Side-chain swaps in a minibinder for an archaeal SCP2 protein

The target is an SCP2 domain-containing protein from Archaea.

Target sequence: MSLKCSSCGRLIETLPIQCGYSITVNNETNQWECCMEDCGMISFDEFLCNSCCTNKNIMKINKTIERLSTESEEFNEELGLLKRQVVQNTLFNSNFKYWVEFGGGEFKYGKGEIDGATIMVSCPQKTMNQILSGNLDFFKAFFNGDLKIEGDLQYALVYFYLIKLALEINKEMGGI

Starting binder sequence: QSFENMTPEEKPVYIAAMRVRAEALRIIELYEQAKKDGDVERADALQFILRQLIIEYRGKQQFLNR

Computed backbone of the complex, before any changes:
Amino acid sequence: MSLKCSSCGRLIETLPIQCGYSITVNNETNQWECCMEDCGMISFDEFLCNSCCTNKNIMKINKTIERLSTESEEFNEELGLLKRQVVQNTLFNSNFKYWVEFGGGEFKYGKGEIDGATIMVSCPQKTMNQILSGNLDFFKAFFNGDLKIEGDLQYALVYFYLIKLALEINKEMGGI
Amino acid sequence: QSFENMTPEEKPVYIAAMRVRAEALRIIELYEQAKKDGDVERADALQFILRQLIIEYRGKQQFLNR
């Protein structure tokens, strides 16, 4: 019986450990503590291909940024200075899309498509994961041709600035 | 679209876009070094230049893709 990704059904030809940490959680005991805890790679009912694992990490980072929008006075104040904007993110070589609303003192996100986006961002999953992980500078991704921006360019630049600011604040607060 | 298949109107724009890209990549190296050095004023100035180069480059790319 072949292994399949629990999310997309793609055949898993290798069994990677996506986060690089030991799996410390057993679903029979409910002791999930890995930073990529949802990967559930070997000992759990969930097997994720590299693509689905990457998407999950992207969503985890957005959850952290949303949390900072209420827990960090500095980040909240930056968001309060901005008019509300809606970003549609599309990851080129997957069916994965997600949206972000930022401004008016808020940072919100969700899976899928959203109506009314004024900023459209397109890139490979790897590129977005690297940017959100702090491993790739936005300017480098743009000029290397991996990141495409349509719509309101000025606010798209603000969007990526806010991501960078959130990552810096998160690192200062002990980096979860 | 390959360079040799571009119209006479597109070729100079493509060349200009490649110059903007080359300058941006050089400035990115300086920007990254300024951040590493803790030189906030220099990093801010370089970031401003990079934002202007993004605007210029996108305008040229939009022309080439119309």

All structures and binding effects described here are computed predictions, and none has been measured in a laboratory.

1. The first variant makes the swap L50Y in the starting binder, our initial parent sequence. Leu50, on the binder's second helix, rests against the target's Phe139. The swap is predicted to impair binding. No reliable bound structure emerges, but a plausible reason is that tyrosine's rigid ring fits poorly in a space that suits leucine.

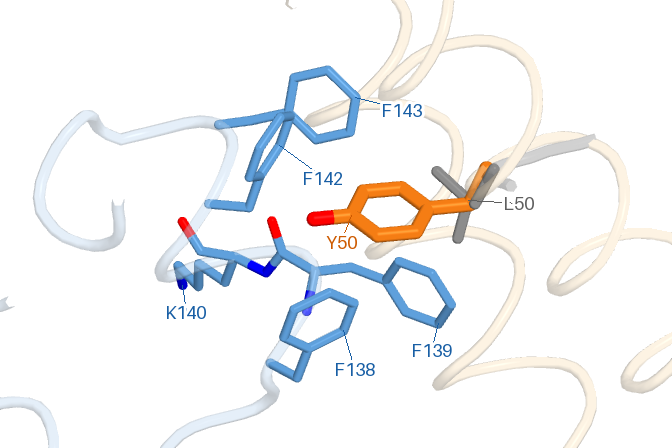
L50Y overlaid on the parent's pose near target Phe139 and Phe143, with the old side chain gray, the new one orange and target residues blue. Throughout, dashed lines are the polar contacts of just the one model drawn; the text follows the consensus of the predictions, so the two can differ.

2. R21Y replaces an arginine on the binder's first helix that hydrogen bonds to the backbone of target Phe143. The change is predicted to be damaging. The variant's placement is uncertain, though tyrosine probably cannot reproduce a bond made by arginine's long, flexible side chain.

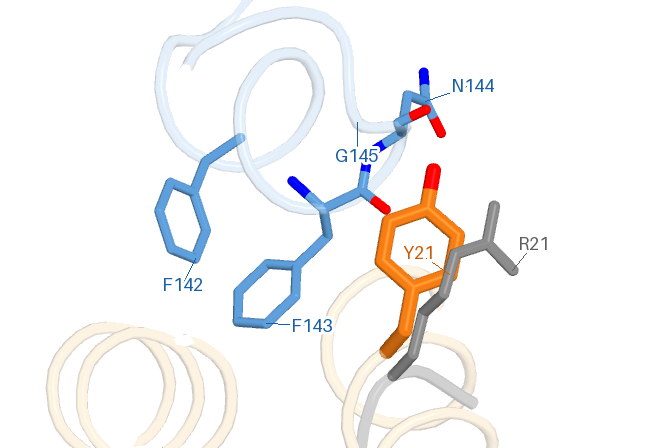
R21Y overlaid on the parent's pose, beside target Phe142, Phe143 and Asn144.

3. Leu53, on the binder's second helix, only grazes target Phe143, and L53A trims it to a methyl group. This is predicted to be tolerated, without a gain, so the parent sequence stays. Alanine still brushes Phe143, and binder Leu25 now meets that ring too. Leucine's extra bulk seems to contribute little at position 53.

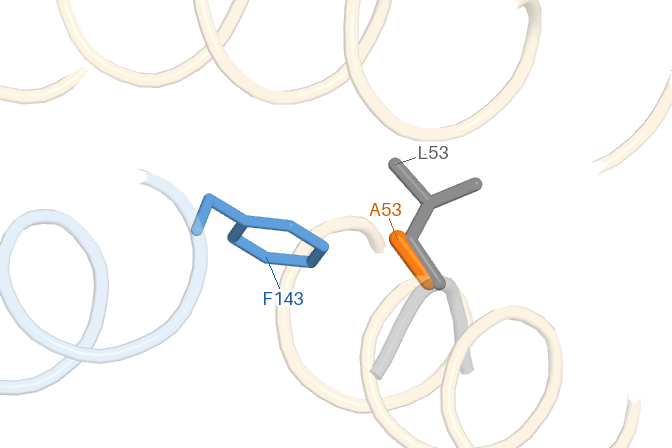
L53A beside target Phe143.

4. Q47I puts a branched hydrophobic residue in place of the second helix's Gln47, which lies against target Phe139. Predicted binding is impaired. With no dependable pose to inspect, one guess is that this position favors a polar amide despite its aromatic neighbor.

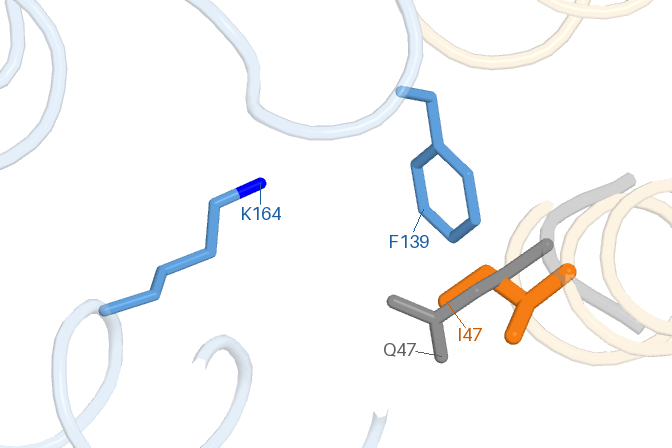
Q47I with target Phe139 and Lys164.

5. Binder Ile54 reaches from the second helix into a hydrophobic cluster formed by target Phe138, Phe139, Phe142, Phe143, Leu153 and Leu157. The swap I54W is predicted to be damaging. Its new contacts are uncertain, but tryptophan's broad double ring is likely too large for such an enclosed site.

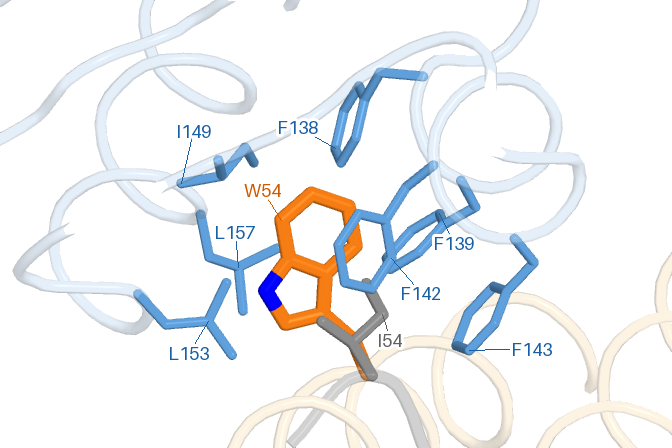
I54W among target Phe138, Phe139, Phe142, Phe143, Leu153 and Leu157.

6. L53R introduces a positive charge where binder Leu53 skims target Phe143. It is predicted to impair binding, and the complex cannot be modelled with confidence. Since alanine is tolerated, the trouble probably comes from bringing a long, charged side chain near a hydrophobic surface.

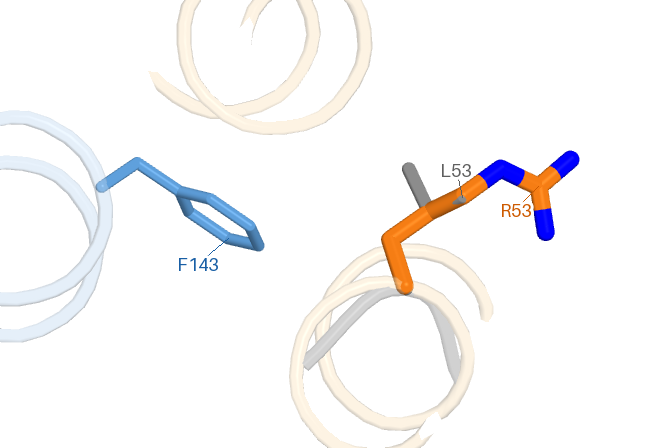
L53R superimposed on the parent's pose, next to target Phe143.

7. Glu32, on the binder's first helix, sits near another negative charge, target Asp137. E32D shortens it by a carbon. Predicted binding is essentially unchanged, and the parent sequence keeps glutamate. Aspartate remains close to Asp137, so the swap presumably leaves the local balance of charges much as it is.

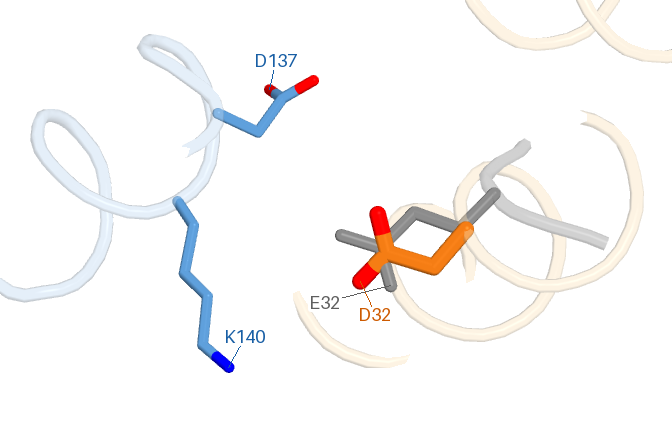
E32D with target Asp137 and Lys140.

8. L50K exchanges the binder leucine that leans on target Phe139 for lysine. The prediction is that this damages binding. No trustworthy pose results, but burying a charge against a nonpolar patch is generally costly. Together with the tyrosine result, this suggests that both leucine's shape and its oily character matter.

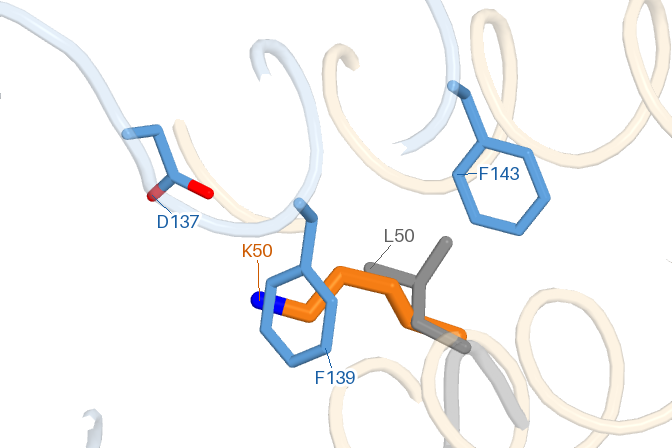
L50K laid over the parent's pose, with target Asp137, Phe139 and Phe143.

9. Q47M places methionine where binder Gln47 touches target Phe139. The variant is predicted to impair binding, and its contacts cannot be assigned. Both branched and flexible hydrophobic replacements fall short, which points to glutamine's polar tip as the useful feature.

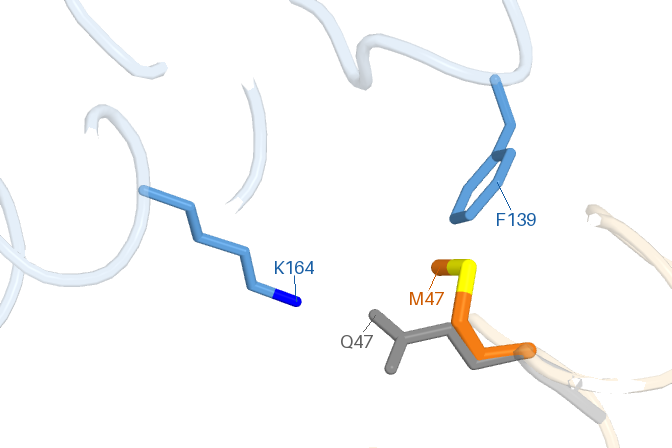
Q47M overlaid on the parent's pose, near target Phe139 and Lys164.

10. I54M substitutes an unbranched side chain for the binder isoleucine nestled among the target's phenylalanines and leucines. It is predicted to improve binding, and this variant becomes the parent sequence. Met54 contacts target Phe138, Phe139, Phe142, Phe143 and Leu157, though it misses Leu153 in this model. It gains no partners, so the contacts alone do not explain the benefit. Methionine may simply bend to fit the cluster better than isoleucine or tryptophan can.

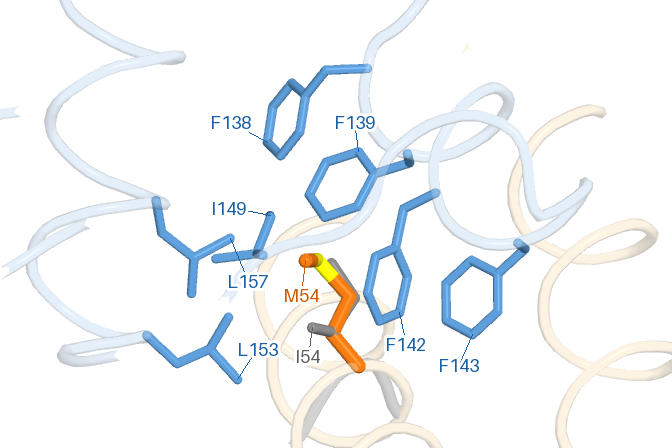
I54M surrounded by target Phe138, Phe139, Phe142, Phe143, Leu153 and Leu157.

11. With Met54 in place, L50F changes the binder leucine adjoining target Phe139 to phenylalanine. The swap is predicted to be severely damaging and yields no convincing bound arrangement. Phenylalanine is nonpolar and lacks tyrosine's hydroxyl, so the ring itself is the likely obstacle in both aromatic variants.

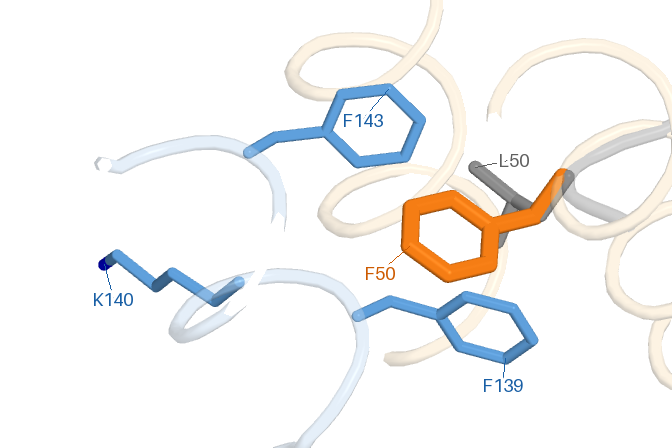
L50F superimposed on the parent's pose, with target Phe139, Lys140 and Phe143.

12. R51Q removes the charge from Arg51, a second-helix binder residue that lies along target Phe139 and Leu157. The change is predicted to be neutral and is not carried forward. Glutamine touches the same residues, suggesting that these contacts do not depend on a positive charge.

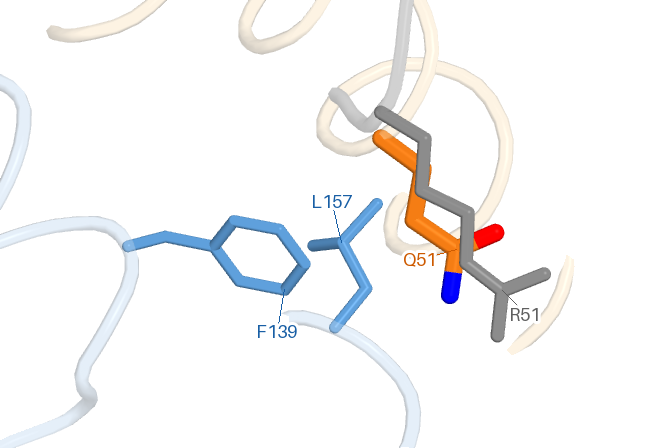
R51Q beside target Phe139 and Leu157.

13. In the current parent sequence, Ile28 on the first helix fits against target Phe139, Lys140 and Phe143. I28M is predicted to impair binding. Where the methionine settles is unclear, but this site may rely on isoleucine's stiffer, branched shape. The same substitution can evidently have opposite predicted effects at binder positions 28 and 54.

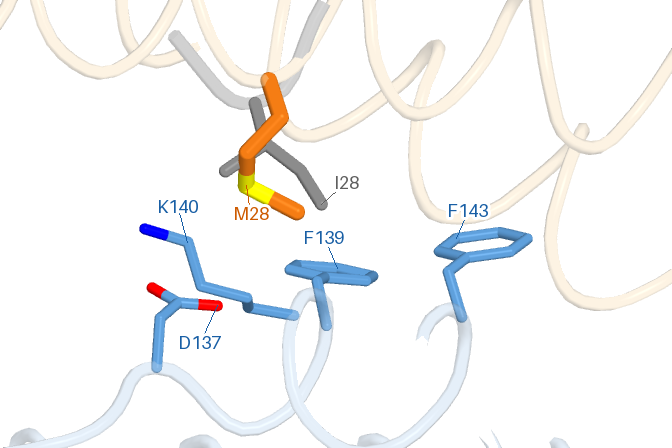
I28M with target Asp137, Phe139, Lys140 and Phe143.

14. E32M makes binder Glu32 nonpolar. In this parent sequence, the glutamate has only a glancing contact with target Asp137. Binding is predicted to be strongly impaired. There is no reliable pose, and so slight a contact does not account for the loss. Because aspartate is tolerated, the negative charge may matter, perhaps through attraction to nearby target Lys140.

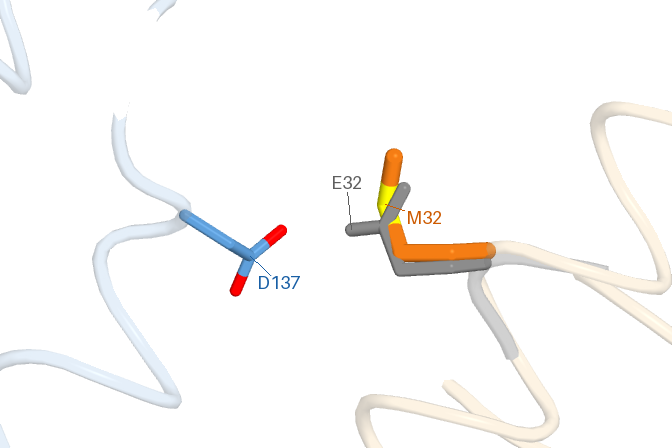
E32M laid over the parent's pose, next to target Asp137.

15. R21V puts a short hydrophobic residue where binder Arg21 donates a hydrogen bond to the backbone of target Phe143. This is predicted to be highly damaging. The binding geometry is unresolved, but valine's side chain cannot form that bond. As with tyrosine, losing arginine's reach and hydrogen-bonding tip is the likely cause.

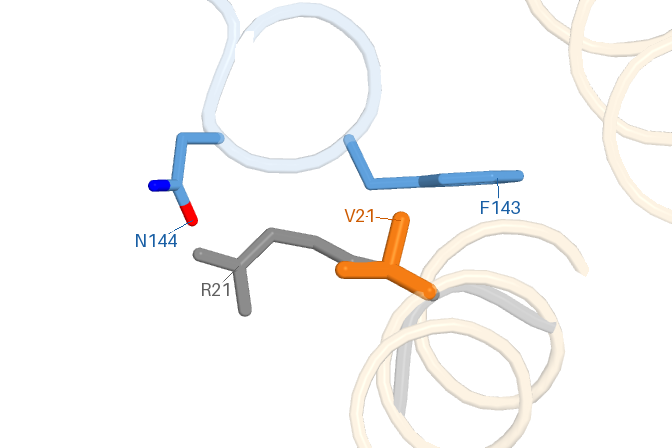
R21V overlaid on the parent's pose, near target Phe143 and Asn144.

16. Arg58, on the binder's second helix, hydrogen bonds to the backbone of target Ile149 and Gly151 and touches Leu153. R58F is predicted to improve binding greatly, and it joins Met54 in the parent sequence. The new ring gives up those bonds and settles against target Ile149 and Leu153, while binder Gln47 gains a hydrogen bond to target Lys164. Covering these hydrophobic side chains is probably worth more than polar bonds that must compete with water.

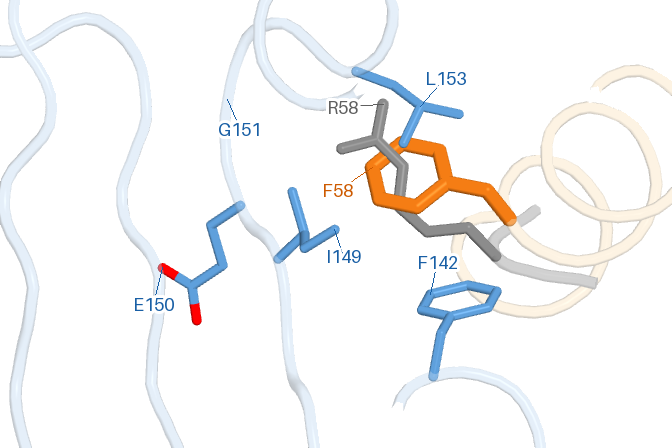
R58F with target Phe142, Ile149, Gly151 and Leu153.

17. R51E reverses the charge of binder Arg51, which now rests on target Leu157. The swap is predicted to be advantageous and is kept. Glu51 lies against target Phe139 and Tyr161 and hydrogen bonds to the tyrosine. Binder Gln47 also moves against Tyr161, switching its hydrogen bond there from target Lys164, while binder Met54 loses touch with target Phe138. The bonds around Tyr161 may explain the gain. Glutamate is a stronger acceptor than glutamine, which could be why R51Q makes no difference, although that swap is made in a different parent sequence.

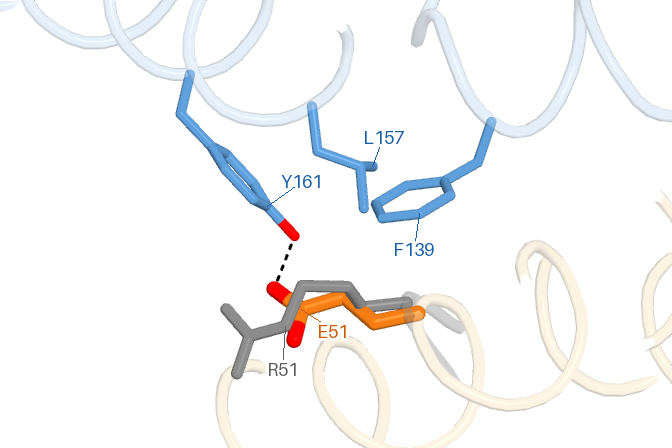
R51E with target Phe139, Leu157 and Tyr161.

The best design overall combines I54M, R58F and R51E. It is predicted to bind far better than the starting sequence, and its interface is modelled with confidence.

Final binder sequence: QSFENMTPEEKPVYIAAMRVRAEALRIIELYEQAKKDGDVERADALQFILEQLMIEYFGKQQFLNR

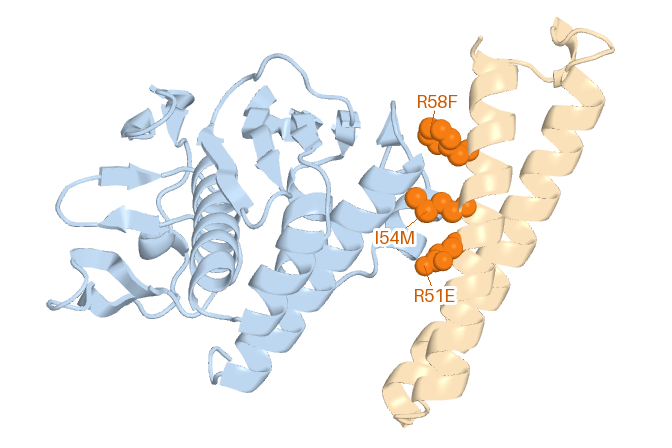
The final complex, with the target pale blue, the binder pale orange and the side chains changed by I54M, R58F and R51E as orange spheres.

The predictions favor a binder that covers the target's hydrophobic patch, centered on Phe139, Phe142 and Phe143, with closely fitting side chains. On the binder, that means flexible methionine at 54, leucine at 50 and branched isoleucine at 28, supported by Ala24, Leu25, Ile55 and Tyr57. Phenylalanine at 58 extends the cover over target Ile149 and Leu153 and brings the largest predicted gain.

Around this core, the predictions favor specific polar partners. Binder Arg21 reaches the backbone of target Phe143, and binder Gln47 and Glu51 bond to target Tyr161. Position 32 suits an acidic residue, and in the final model its glutamate forms a salt bridge with target Lys140. Binder Tyr31 and Lys35 pair with target Lys164 and Asp137, respectively, though no variant tests them.

The predictions argue against aromatic rings or lysine at binder position 50, tryptophan at 54, methionine at 28 and arginine at 53, where alanine is tolerated. They also disfavor more hydrophobic residues at 21, 32 and 47. Even beside so oily a patch, a nonpolar side chain appears to help only where its shape fits and the polar group it replaces can be spared.